Substitutions in a minibinder directed at TsaE

The starting design is a 63-residue helical minibinder that rests its second and third helices against a loop-rich surface of the tRNA threonylcarbamoyladenosine biosynthesis protein TsaE from a Saprospirales bacterium. Nothing was measured: all structures and effects on binding are computed predictions.

Target sequence: MNESKSHTIYISKLEDITSAAKQLLGIIGSCRIVLLKGDLGAGKTTLTQQIVTVLGHTGSTSSPTYSLVNEYESKNGPIYHMDLYRLNDLDEAYDIGIEDYLYSGNYCFIEWPELIMDLIKGETFVQMNIEQMHDGVRKVEIQIF

Starting design: MSPELRATQELLAEFKAMTEEEKHKNREADYAKFIALQLELYKTATKEQKKEYKSRMKEFKAA

On helix 2, binder H24, R27, E28 and Y31 cover a patch around target L40, Y85 and W112, while binder I35 and L39 reach target L115. On helix 3, binder K50 and K54 form salt bridges with target D91 and E92, and binder K61 hydrogen-bonds to the backbone of target Y85, R86 and L87. Each mutant is made from, and compared with, the best binder so far, called the parent.

E14K leaves predicted binding essentially unchanged and is not kept. The position is on helix 1, where neither glutamate nor lysine holds a contact with the target. Binder Y42 trades packing against target D89 for L90, to no evident benefit.

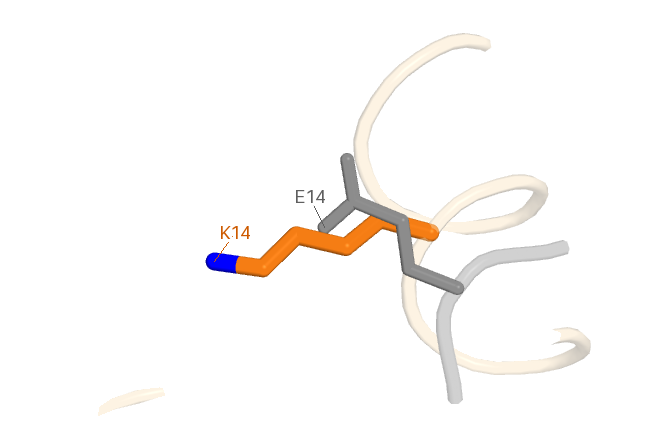
E14K, with the old side chain gray and the new one orange; target residues, blue in the close-ups, are too distant to appear here. In every panel, a dashed line is a polar contact in that particular model; the text goes by what most predictions agree on, which may be fewer bonds.

F60L gives a large predicted loss. Binder F60, on helix 3, only grazes target Y85, yet the mutant cannot be placed reliably on the target. So light a contact does not explain the result; the ring may instead support the binder's own helix packing.

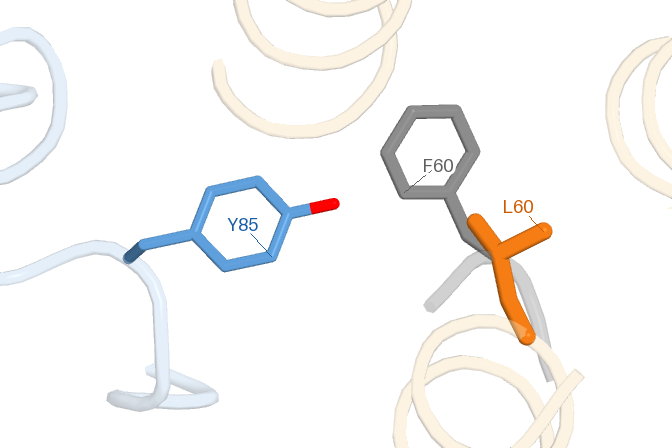
F60L beside target Y85.

A32Y is expected to hurt binding. The alanine on helix 2 sits against target E114, and with tyrosine the docking becomes uncertain. A spot that accommodates a methyl group may lack room for an aromatic ring.

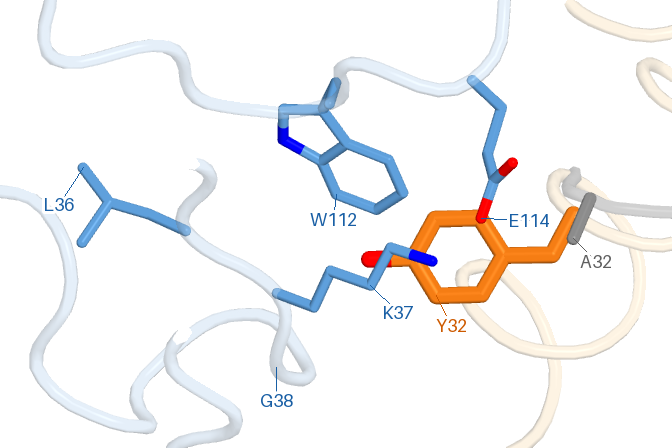
A32Y with target K37, G38, W112 and E114.

With E28I, the predicted loss is large. The parent's glutamate lies against target K37, G38 and W112 and hydrogen-bonds to the G38 backbone, although it is close to the like charges of target D39 and E114. Isoleucine removes that possible repulsion but has no polar tip, and no dependable binding mode remains. The hydrogen bond may be worth more than the repulsion costs.

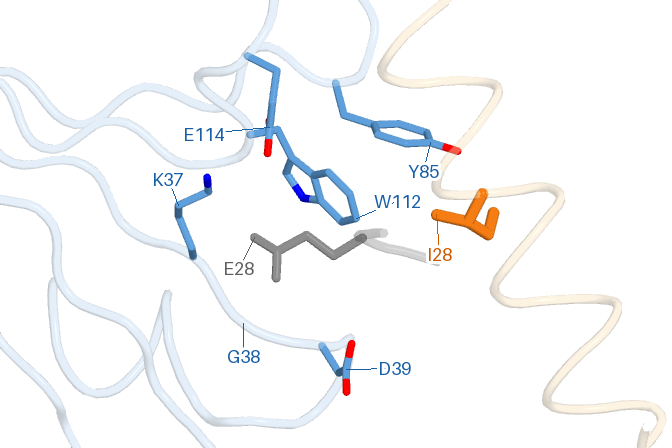
E28I laid onto the parent's pose, near target K37, G38, D39, W112 and E114.

K25Y+Y31I is expected to hurt severely. Binder K25 only brushes target D39, whereas binder Y31 nestles against target Y85, W112 and E114. The mutant's placement is unresolved. Loss of aromatic packing is a plausible cause, but neither substitution is tested alone.

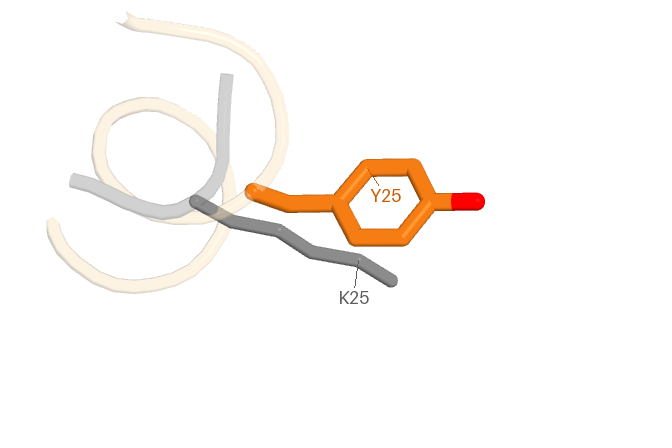
K25Y laid onto the parent's pose, with no target residue near enough to draw.

E28V brings a predicted loss, milder than that of E28I, and again leaves the complex poorly defined. Valine and isoleucine are both branched and nonpolar, and neither side chain can hydrogen-bond to target G38, which supports a polar role for this position.

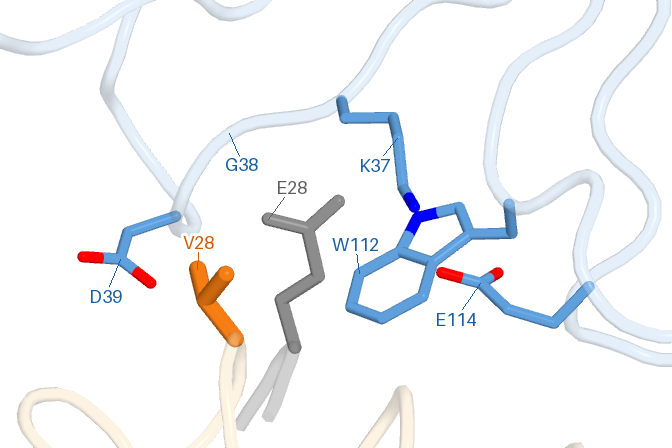
E28V laid onto the parent's pose, with target K37, G38, D39, W112 and E114.

For F60Y+K61M, a large loss is predicted, with no trustworthy docking. Methionine keeps much of lysine's length but lacks the ammonium group that bonds to the target's Y85–L87 backbone and to N88. That could account for the loss, though the hydroxyl added at the sensitive binder position 60 may contribute.

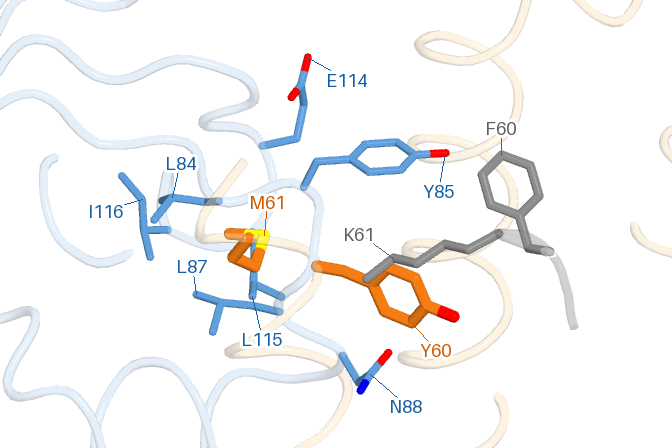
F60Y+K61M laid onto the parent's pose, with target residues including L84, Y85, L87 and N88.

L39Y+F60I is expected to hurt greatly. In the parent, L39 makes a hydrophobic contact with target L90 and L115; the mutant has no well-defined position. Tyrosine may be too bulky there, but removing the ring of binder F60 was enough for a large loss in F60L.

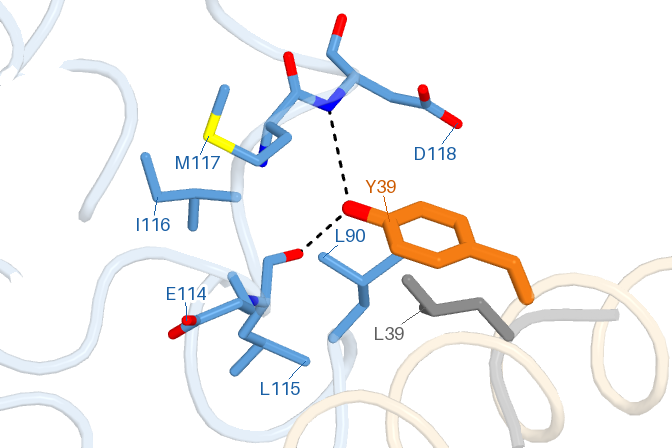
L39Y among target L90, E114, L115 and D118.

E20P+A29K yields a predicted gain and becomes the parent. Neither helix 2 position holds a target contact before or after. Binder Y42 moves its packing from target D89 to L90, but it did so in the neutral E14K too, so the contacts do not explain the gain. Proline might steady the start of the helix, and lysine might complement the acidic target surface from a distance; their contributions are not separated.

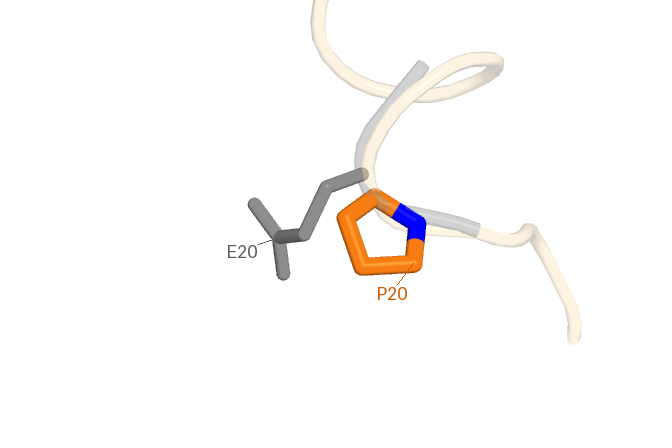
E20P, with no target residue within drawing range.

K50R+K58H, on helix 3, gives a predicted loss. In this parent K50 only skims target D91, and arginine does the same. Binder K58 lies along target N88, which the shorter histidine hardly reaches. Binder I35 gains packing with target L115, but binder Y42 and Y53 lose theirs with target L90 and D89, respectively. A looser fit along this stretch may be responsible.

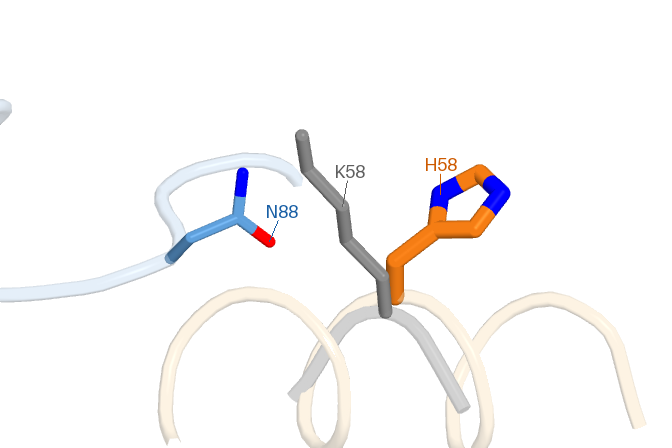
K58H next to target N88.

F34M is expected to help greatly, and it joins E20P+A29K in the parent. Neither side chain at this helix 2 position keeps contact with the target, so the effect appears indirect. Binder H24 and Q38 gain hydrogen bonds to the backbone of target L40 and N88, respectively, and binder I35 gains packing with target L115. In exchange, binder L39 leaves target L115, and binder Y42 loses its packing with target L90 and a hydrogen bond to target D91. Flexible methionine may let the helix settle more favorably than the rigid ring does.

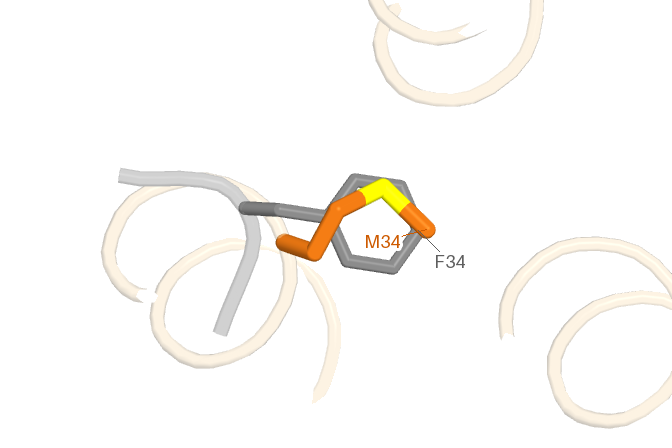
F34M, with no target residue close enough to show.

Y42R+K50R makes little predicted difference and is not carried forward. The parent's Y42 touches and hydrogen-bonds to target D89; arginine instead lies against target L90 and pairs with D91. Binder position 50 forms a salt bridge with target D91 as either lysine or arginine. Some packing is gained elsewhere, while binder H24 and Q38 lose hydrogen bonds to the backbone of target L40 and L90, so the changes may cancel.

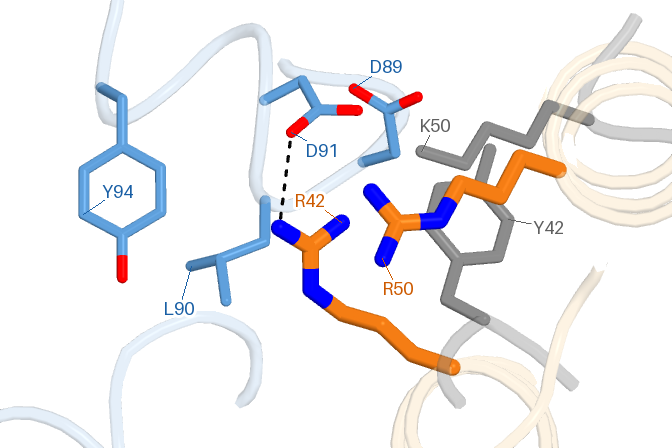
Y42R+K50R with target D89, L90, D91 and Y94.

A32R+Y42K produces a large predicted loss. Arginine presses against target E114, which alanine scarcely meets in this parent, and the backbone of binder E28 gains a hydrogen bond to target D39. However, the new lysine gives up tyrosine's hold on target D89 and only grazes L90, and the salt bridge from binder K50 to target D91 disappears. Added positive charge does not seem sufficient for this acidic surface, though the blame cannot be assigned to either substitution.

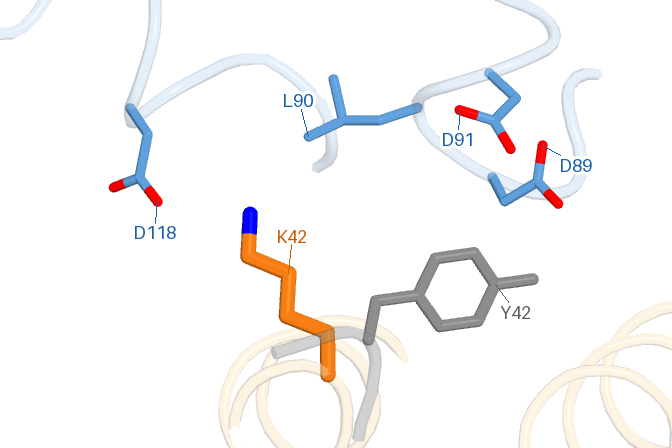
Y42K with target D89, L90, D91 and D118.

Y53W is expected to hurt badly. The tyrosine on helix 3 lightly touches target N88, while tryptophan keeps no contact and the binder shifts. Binder H24 and Q38 lose their hydrogen bonds to the target backbone, and binder R27 loses its packing against target Y85. The larger ring may disturb how the helices sit together.

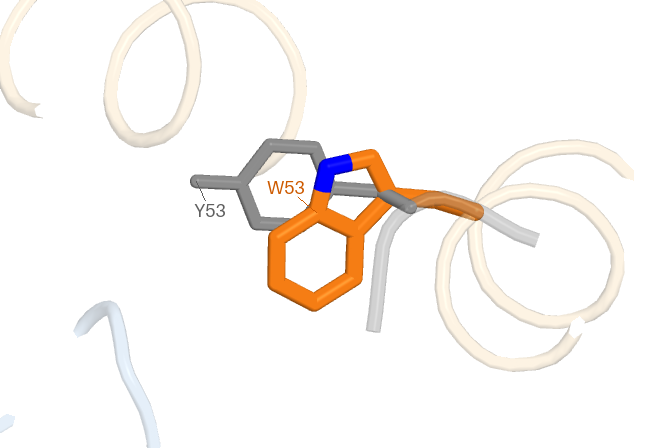
Y53W, with the parent laid onto the new pose and no target residue near enough to draw.

R27K+Y31W leads to a large predicted loss, with no reliable arrangement of the complex. Both parent residues engage target Y85, R27 through a hydrogen bond as well as packing. Lysine lacks arginine's flat guanidinium group, and tryptophan may overfill the space beside target Y85, W112 and E114. Keeping charge and aromatic character is apparently not enough.

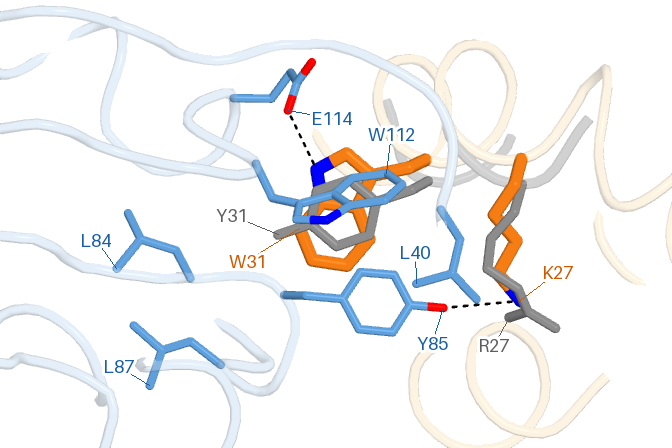
R27K+Y31W with target residues including L40, Y85, W112 and E114.

K54R+M57S is expected to hurt substantially. Binder K54 lies against target N88 and D89 and pairs with E92, while binder M57 also covers target N88. The mutant's docking is uncertain. Arginine preserves the charge, so the much shorter serine is a plausible cause, although it is not isolated.

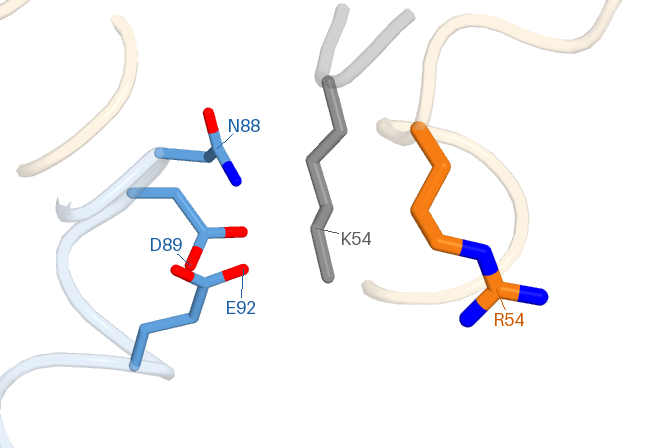
K54R laid onto the parent's pose, with target N88, D89 and E92.

M57H+F60M shows a large predicted loss and cannot be positioned with confidence. A polar ring replaces the flexible methionine against target N88, and the phenyl ring near target Y85 is removed. Either could matter; every mutant that alters binder F60 fares much worse than its parent.

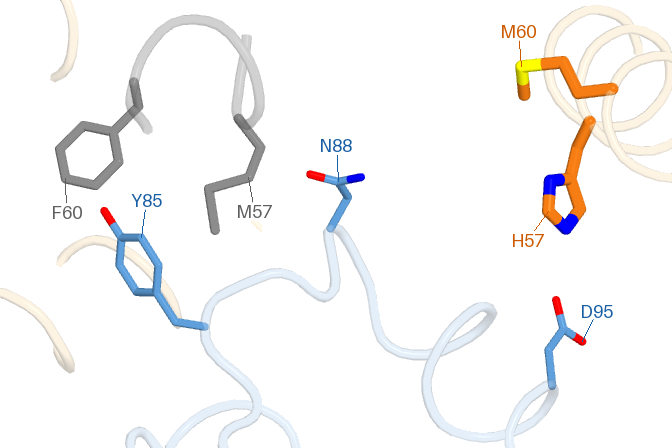
M57H+F60M with target Y85, N88 and D95.

The best design is E20P+A29K+F34M, with a confidently modelled interface and a large predicted gain over the start.

Final design: MSPELRATQELLAEFKAMTPEEKHKNREKDYAKMIALQLELYKTATKEQKKEYKSRMKEFKAA

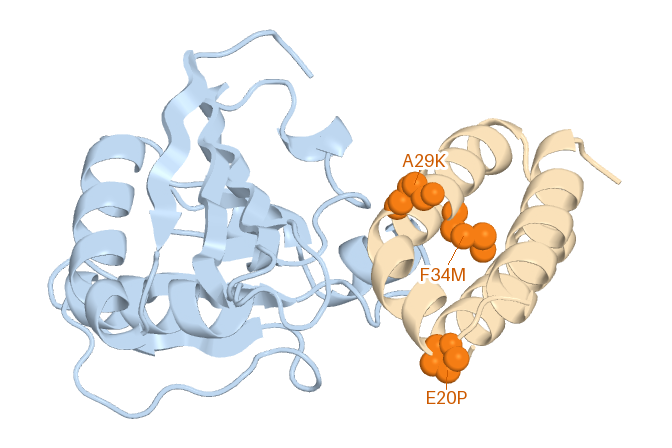
The final complex, with the target pale blue, the binder pale orange and the side chains of E20P+A29K+F34M as orange spheres.

The predictions favor a binder that combines hydrogen bonds to the target's backbone with closely fitted packing. On helix 2, this means H24, E28 and Q38 as polar partners for the backbone at target L40, G38 and N88/L90, respectively. It also means R27 and Y31 against the target's aromatic Y85/W112 patch, a hydrophobic I35 against target L115, and Y42 at target D89, although arginine there is tolerated alongside K50R. On helix 3, they favor positive side chains at 50 and 54 for target D91 and E92, the long M57 and K58 against target N88, and K61 for the target's Y85–L87 backbone.

The predictions argue against branched nonpolar residues at binder position 28, bulk at 32, tryptophan at 53 and replacement of F60. Changes at binder 27, 31, 39, 54, 57, 58 and 61 also look unfavorable, though that evidence comes only from paired substitutions. The predicted gains come from M34 and from P20 with K29, none of which holds a target contact, suggesting that this interface is best improved through the residues that support it.